The target is a YdhG-like domain-containing protein from Leptospira.

Target sequence, possibly a single domain: MTQKKNHFQKFTNQDVAETFADYSPSVREKLFHLRELIFETAKEAQGVGKVEEVLKWGQPSYITPESKSGTTIRIDALKGESKEYAIFFHCQTDLISRFRKLYPKKFRFEGNRSIIFSENTKIPEKELKQCISFALTYHSDKKKKLN

Starting minibinder: MTPEEREERALAALPPRARRILDRAEELVRKGILGRDEALAVLVRIIEENGFSAENRRNIFILVQGPMANPVALRRNPRARRAFEELEALARER

This is the structural model for those sequences.
């Protein structure tokens, strides 16, 4: 039974809304969960402000154009019949390298930008929100270190 | 320069014709006609065959952020071949 409370953040980008509608129902639900964690984390983190949702090369993407505090986060279903999905961080950051050190046994990492989940994986929400927070404050955190 | 600022500059630096080709390729990815890797391969080939600068090629890689597509897979995919022909026609029009 699908939860009644979902989609608490309205879509403001029609292309992203259509992309979500095209996912399989089970993977869509999981991607909604990642989406909610991104917006939740943005509200909780200082200095992030508005998160803008856009479509980049077929992938729902989350940017901070007003504050410029963060680096781009993307989410998507993976190709094939695996019912896998992922959250992606910008490949020109050291974020995945840092997350491998912080959470060596919490996530399945792939390459230098991806955390992969299967449909049946319970998301470690606290740890994932920390990863999201590092991405959403990535640039503002670097400015603090230069001071 | 942040990665995001680099992306913004890459997009702004594309001439209008290259921008139209990029936008159409991204639409084909959104519609499921092309995979992202196939779109990158098609875009790179069109840029090389139509005399766009090396800077434009680099900017396309920055914007798409995909691994280089396998050229053999592109030739064997009829949808990618038709998409290439469409995008190449756009590249010839002013």
């Amino acid at each position: 039974m699908t939860q009644k409370k979902n989609h608490f953040q309205k879509f403001t980008n029609q292309d992203v809304a259509e992309t979500f509608a095209d996912y399989s129902p089970s993977v869509r639900e999981k991607l909604f969960h990642l989406r909610e964690l991104i917006f939740e984390t943005a509200k909780e983190a200082q200095g992030v402000g508005k998160v803008e949702e856009v479509l980049k090369w077929g992938q729902p993407s989350y940017i901070t154009p007003e504050s410029k505090s963060g680096t781009t986060i993307r989410i998507d279903a993976l190709k094939g019949e695996s019912k896998e999905y992922a959250i992606f961080f910008h490949c020109q950051t050291d974020l995945i390298s840092r997350f491998r050190k912080l959470y060596p046994k919490k996530f399945r990492f792939e390459g230098n930008r991806s955390i992969i989940f299967s449909e049946n994986t319970k998301i470690p929400e606290k740890e994932l929100k920390q990863c999201i927070s590092f991405a959403l404050t990535y640039h503002s955190d670097k400015k603090k270190k230069l001071n | 320069m942040t990665p995001e600022e680099r992306e913004e500059r890459a997009l702004a630096a594309l001439p209008p014709r290259a921008r139209r080709i990029l936008d159409r390729a991204e639409e084909l990815v959104r519609k499921g006609i092309l995979g992202r890797d196939e779109a990158l391969a098609v875009l790179v080939r069109i840029i090389e065959e139509n005399g766009f600068s090396a800077e434009n090629r680099r900017n396309i890689f920055i914007l798409v952020q995909g691994p280089m597509a396998n050229p053999v897979a592109l030739r064997r995919n009829p949808r990618a071949r038709r998409a290439f022909e469409e995008l190449e026609a756009l590249a010839r029009e002013r």

All the structures and binding effects described here come from computation, not from measurement.

The first step, p.Glu26Arg in the binder's second helix, is predicted to be harmful. Glu26 lies against the target's Trp57 and hydrogen-bonds to its backbone. With arginine there, the complex can no longer be modelled with confidence. A longer, positive side chain may sit poorly beside the target's Lys56, though that is only an inference.

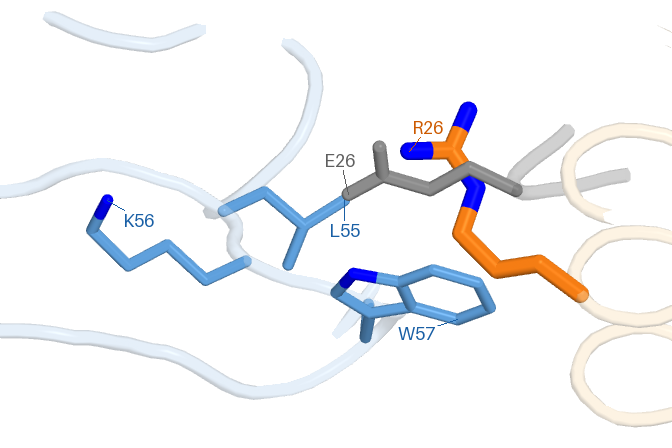
Binder p.Glu26Arg near target Leu55, Lys56 and Trp57, with the old side chain gray, the new one orange and target residues blue. Each close-up shows one of several predicted models, with close polar atoms joined by dashes; the text goes by what most predictions agree on, which may be fewer bonds.

At the same position, p.Glu26Ala is predicted to be harmless, ranking about level with the starting design. Alanine still touches the target's Trp57, although the hydrogen bond is gone and binder Arg36 loses its contact with that tryptophan. The glutamate's bond thus seems dispensable here, which suggests that arginine's trouble lies in what it adds. With no gain, Glu26 stays.

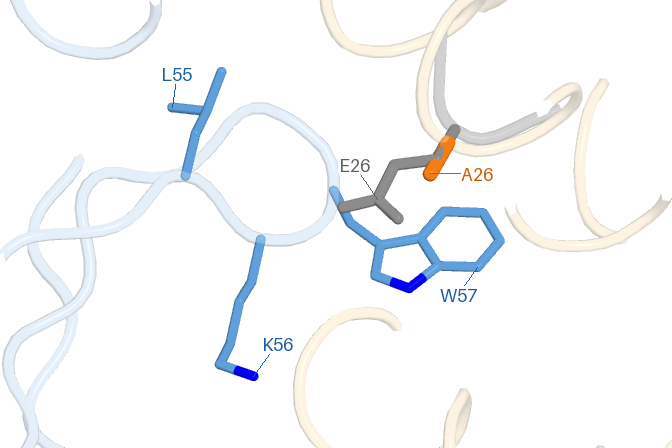
Binder p.Glu26Ala beside target Leu55, Lys56 and Trp57.

With p.Ala69Asp, in the loop after the binder's fourth helix, predicted affinity increases. Ala69 has no consistent contact with the target, whereas Asp69 makes a backbone hydrogen bond to the target's Arg113, and binder Gln65 comes to rest against the target's Cys91. Since the bond involves backbone, the benefit may come from how the loop settles as much as from the new charge. This becomes the best design so far.

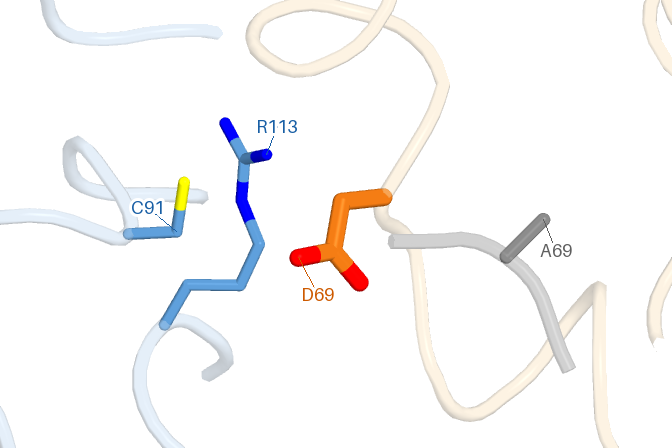
Binder p.Ala69Asp with target Cys91 and Arg113, the earlier binder superposed on the new pose.

The next step combines p.Ala39Thr, p.Pro67Arg and p.Pro71Ser, and ranks far lower. Ala39, in the third helix, only grazes the target's Trp57. Pro67, in the fourth, packs against target Trp57 and Arg74, and Pro71, in the fifth, against Arg113. The variant has no reliable placement on the target. Losing two rigid prolines or bringing an arginine up to Arg74 could each be costly, but the effects cannot be separated.

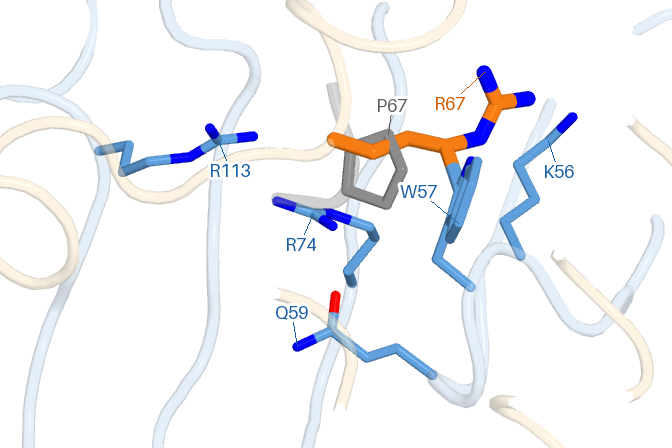
Binder p.Pro67Arg among target Lys56, Trp57, Gln59, Arg74 and Arg113.

The substitution p.Glu26Lys is far inferior by the score. In place of the glutamate's packing and hydrogen bond at the target's Trp57, there is no trustworthy binding arrangement to inspect. Lysine and arginine are both long and positive, and both do worse than alanine, so charge, length or both may be responsible.

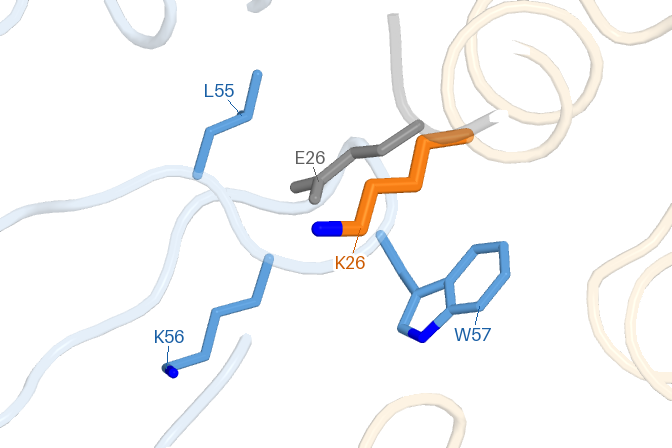
Binder p.Glu26Lys alongside target Leu55, Lys56 and Trp57.

In the binder's fourth helix, p.Met68Trp lowers predicted affinity. Met68 packs against the target's Trp57, and the tryptophan variant cannot be positioned confidently. A flexible methionine can mould itself around an aromatic ring, while a second rigid ring system probably needs more room than this spot offers.

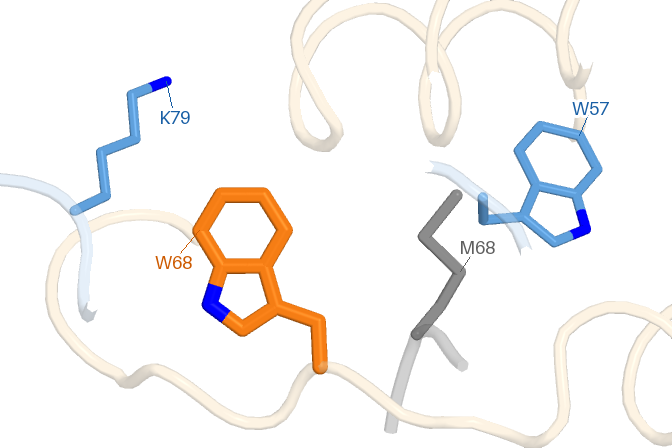
Binder p.Met68Trp with target Trp57 and Lys79, the variant superposed on the earlier pose.

One residue earlier, p.Pro67Leu leaves predicted affinity essentially unchanged. Leucine keeps the proline's contact with target Trp57 but not that with Arg74. The packing of binder Gln65 on Cys91 and the backbone bond from binder Asp69 to Arg113 also disappear, and the contacts do not show why this costs so little. Proline is evidently not essential, at least when another nonpolar residue replaces it, but the substitution is not kept.

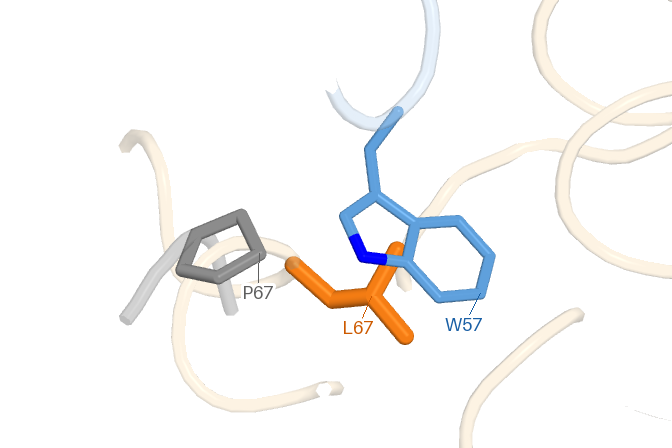
Binder p.Pro67Leu against target Trp57, the earlier binder superposed on the new pose.

Back in the second helix, p.Glu26Trp is predicted to be very harmful. The glutamate's contacts with the target's Trp57 give way to a complex too uncertain to interpret. Tryptophan carries no charge, so positive charge cannot be the whole story at this position; bulk probably matters too.

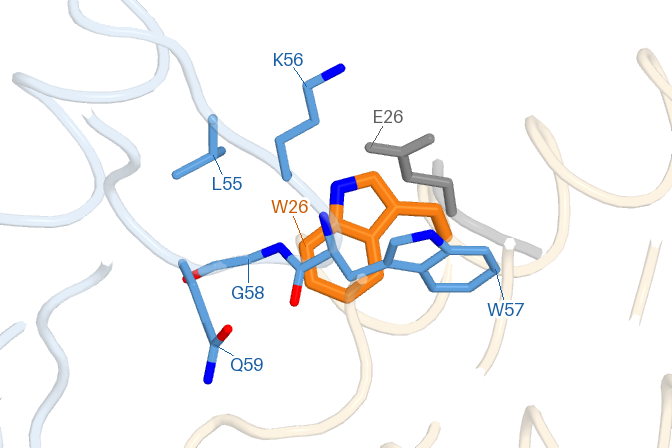
Binder p.Glu26Trp by target Leu55, Lys56, Trp57, Gly58 and Gln59, the variant superposed on the earlier pose.

Together, p.Glu26Met, p.Gln65His and p.Pro67Lys rank far below the best design so far. They replace binder residues that touch the target's Trp57, Cys91, and both Trp57 and Arg74, respectively, and no dependable pose emerges. This step again puts a positive side chain at position 67, near the target's Arg74. Repulsion is plausible, but on both occasions other substitutions could account for the drop.

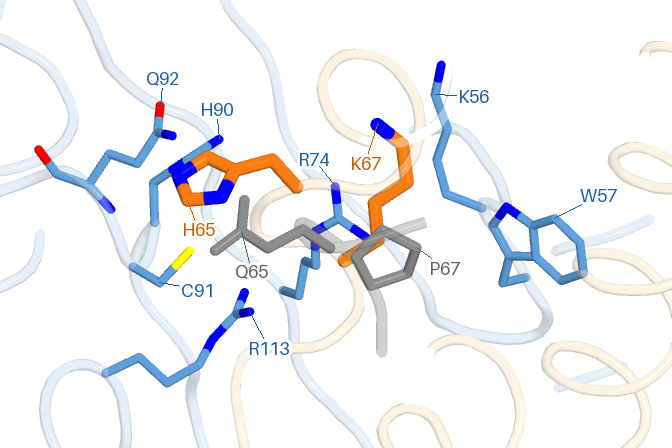
Binder p.Pro67Lys and p.Gln65His amid target Trp57, Arg74, His90, Cys91, Gln92 and Arg113, the variant superposed on the earlier pose.

With p.Val64Ile, p.Gly66Asp and p.Ala83Gly, predicted affinity increases greatly. The most visible change is at position 66, in the fourth helix, where glycine offers only a backbone hydrogen bond to the target's Arg113. Aspartate keeps it, adds a salt bridge and a backbone hydrogen bond with Arg74, packs against His90 and Cys91, and bonds to the Cys91 backbone. A short acidic side chain is a natural match for this arginine-rich patch.

Ile64, like the valine before it, just brushes the target's Trp57, and position 83 in the sixth helix has no lasting target contact either way. Elsewhere, binder Arg30 gains a salt bridge to target Asp15, while binder Arg6 loses its hydrogen bond to Gln92. Asp66 is the likeliest contributor, but it is not tested alone. All three substitutions are carried forward.

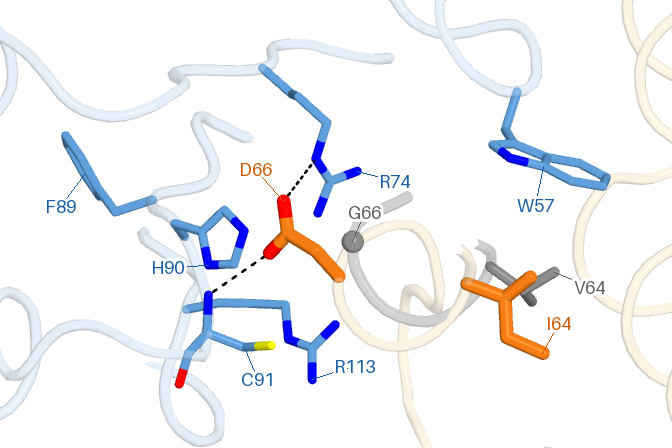
Binder p.Gly66Asp and p.Val64Ile with target Trp57, Arg74, Phe89, His90, Cys91 and Arg113.

The trio p.Arg36Tyr, p.Leu40Arg and p.Met68Leu is inferior by the score. In the best design so far, Arg36 of the third helix bonds to the backbone of target Trp57, packs on Trp57 and Gln59, and forms a salt bridge with Asp76. Tyrosine makes only glancing contact with Gln59 and Asp76. Arg40 gives up the leucine's packing on Trp57, while Leu68 touches Trp57 but lacks the backbone bond that Met68 has by now made to Arg113. The bridge from binder Arg30 to Asp15 goes too, so no single loss can be blamed.

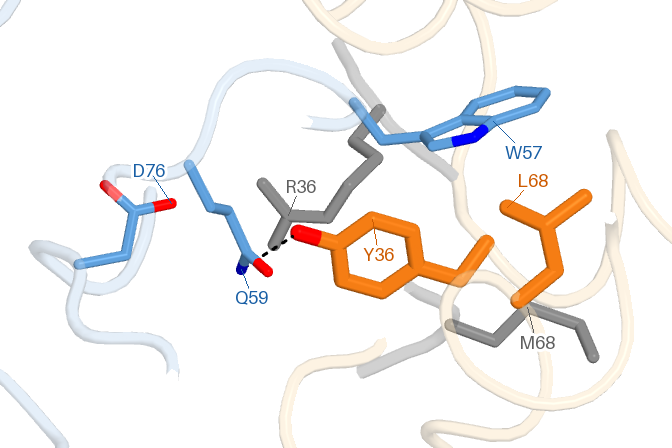
Binder p.Arg36Tyr and p.Met68Leu with target Trp57, Gln59 and Asp76, the earlier binder superposed on the new pose.

Applied to the design that now carries Asp66, p.Glu26Arg ranks lower. This time the complex can be interpreted: arginine still lies against the target's Trp57 but makes no hydrogen bond to its backbone, and binder Arg30 loses contact with the target's Leu55. Given alanine's earlier result, the missing bond may matter less than having to accommodate a large cation.

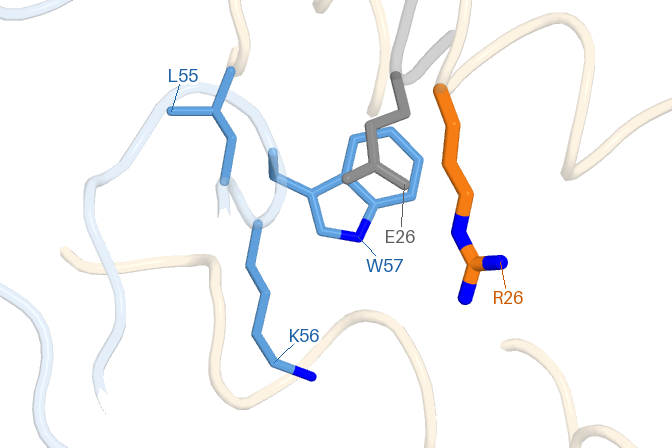
Binder p.Glu26Arg next to target Leu55, Lys56 and Trp57.

In the loop after the fourth helix, p.Asp69Met is predicted to be helpful. By this stage Asp69 no longer holds a steady contact with the target. Methionine packs against target Cys91 and Arg113 and restores the backbone hydrogen bond to Arg113. Its flexible, nonpolar chain probably suits the cysteine and the hydrocarbon stem of the arginine, and with Asp66 nearby a second acid may have little to offer. Met69 joins the best design so far.

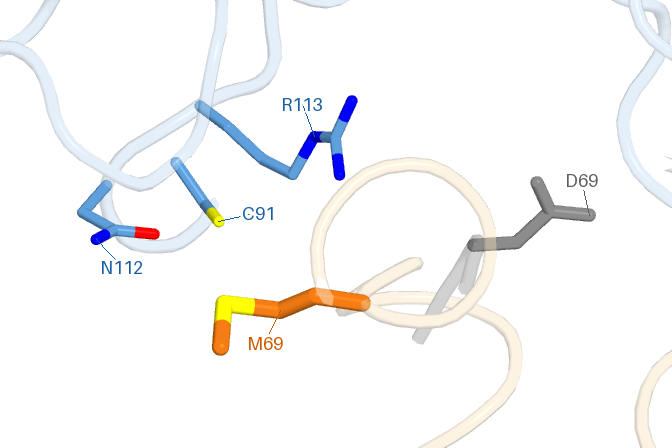
Binder p.Asp69Met with target Cys91, Asn112 and Arg113, the earlier binder superposed on the new pose.

Predicted affinity decreases sharply with p.Gln65Leu, in the fourth helix. Gln65 packs on the target's Cys91 and hydrogen-bonds to Gln92; leucine preserves only the packing. Binder Pro71 also loses contact with Arg113, though binder Leu43 gains one with Trp57. The likely lesson is that this position needs its polar amide, and a nonpolar side chain of similar size cannot stand in for it.

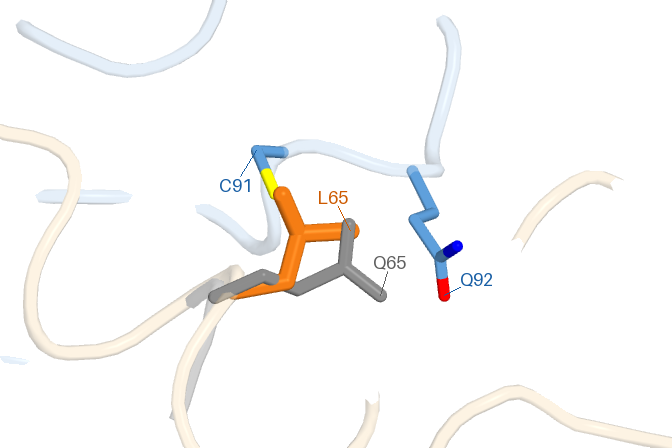
Binder p.Gln65Leu facing target Cys91 and Gln92.

The substitution p.Arg36Lys ranks lower than the best design so far. Lysine still packs on target Trp57 and Gln59 and forms a hydrogen bond to Gln59, but it loses both the Asp76 salt bridge and the bond to the Trp57 backbone. Binder Met69 also stops packing on Arg113. Charge alone seems insufficient: arginine's longer reach and broad guanidinium group probably let it serve both partners at once.

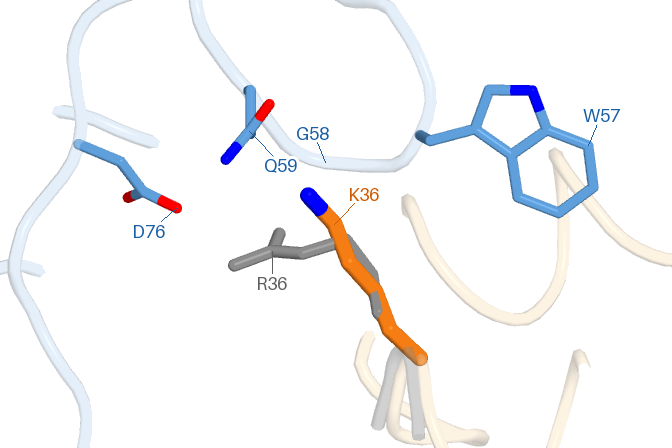
Binder p.Arg36Lys among target Trp57, Gly58, Gln59 and Asp76.

On the Met69 background, p.Glu26Arg is predicted to be strongly harmful. Arginine again keeps the packing on the target's Trp57 and forfeits the backbone hydrogen bond. That small difference in contacts does not explain so large a drop, but the direction is the same on every background tried.

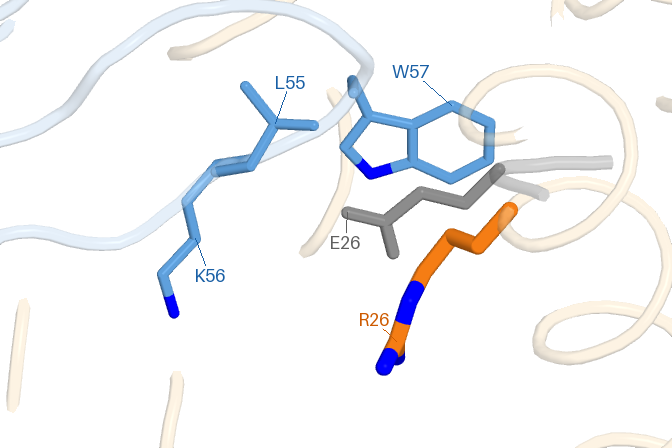
Binder p.Glu26Arg in the Met69 design, with target Leu55, Lys56 and Trp57.

The combination of p.Glu26Gln, p.Met69Tyr and p.Asn70Tyr is far inferior by the score. Gln26 touches the target's Trp57 without the glutamate's hydrogen bond. Tyr69 keeps the packing and backbone bond with Arg113 but trades Cys91 for Asn112, and Tyr70 adds target Leu78 to the asparagine's contact with Phe88. Two aromatic rings may crowd this loop, or the change at position 26 may be costly; the contacts do not settle it.

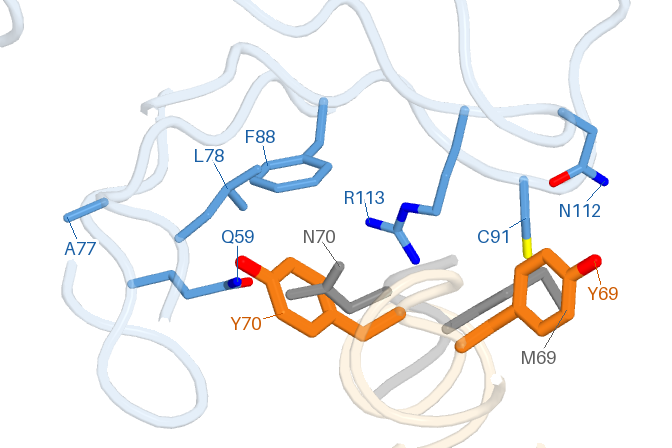
Binder p.Met69Tyr and p.Asn70Tyr near target Leu78, Phe88, Cys91, Asn112 and Arg113.

The best design overall is therefore the one obtained with p.Asp69Met. Relative to the start it carries p.Val64Ile, p.Gly66Asp, p.Ala69Met and p.Ala83Gly. It ranks far higher, and its interface is predicted with confidence.

Final sequence: MTPEEREERALAALPPRARRILDRAEELVRKGILGRDEALAVLVRIIEENGFSAENRRNIFILIQDPMMNPVALRRNPRARRGFEELEALARER

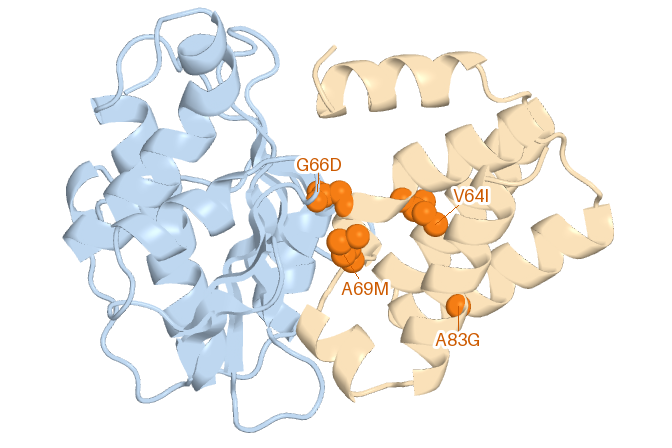
The whole final complex, with the target pale blue, the binder pale orange and the side chains that differ from the start as orange spheres.

The predictions favor a binder that surrounds the target's Trp57 with mostly nonpolar side chains of moderate size, here Leu22, Ala25, Val29, Ile64, Pro67 and Met68. Beside them, position 26 does best with glutamate, although alanine is tolerated in the starting design. Position 36 favors arginine, which links the Trp57 backbone to the target's Asp76.

At the patch formed by target Arg74, His90, Cys91, Gln92 and Arg113, the preferred arrangement is a hydrogen-bonding glutamine at 65, a flexible methionine at 69 and a short acid at 66, the last inferred from a combined step. Other modelled contacts are never varied: binder Glu4 bonds to Thr71, Thr72 and His139, and Glu7 to His90, while binder Arg30, Arg75 and Arg76 pair with target Asp15, Glu110 and Glu84, respectively.

The predictions disfavor long positive or bulky residues at 26, tryptophan at 68, leucine at 65 and even the conservative lysine at 36. Positive residues at 67 and paired tyrosines at 69 and 70 are also suspect, though they appear only alongside other substitutions.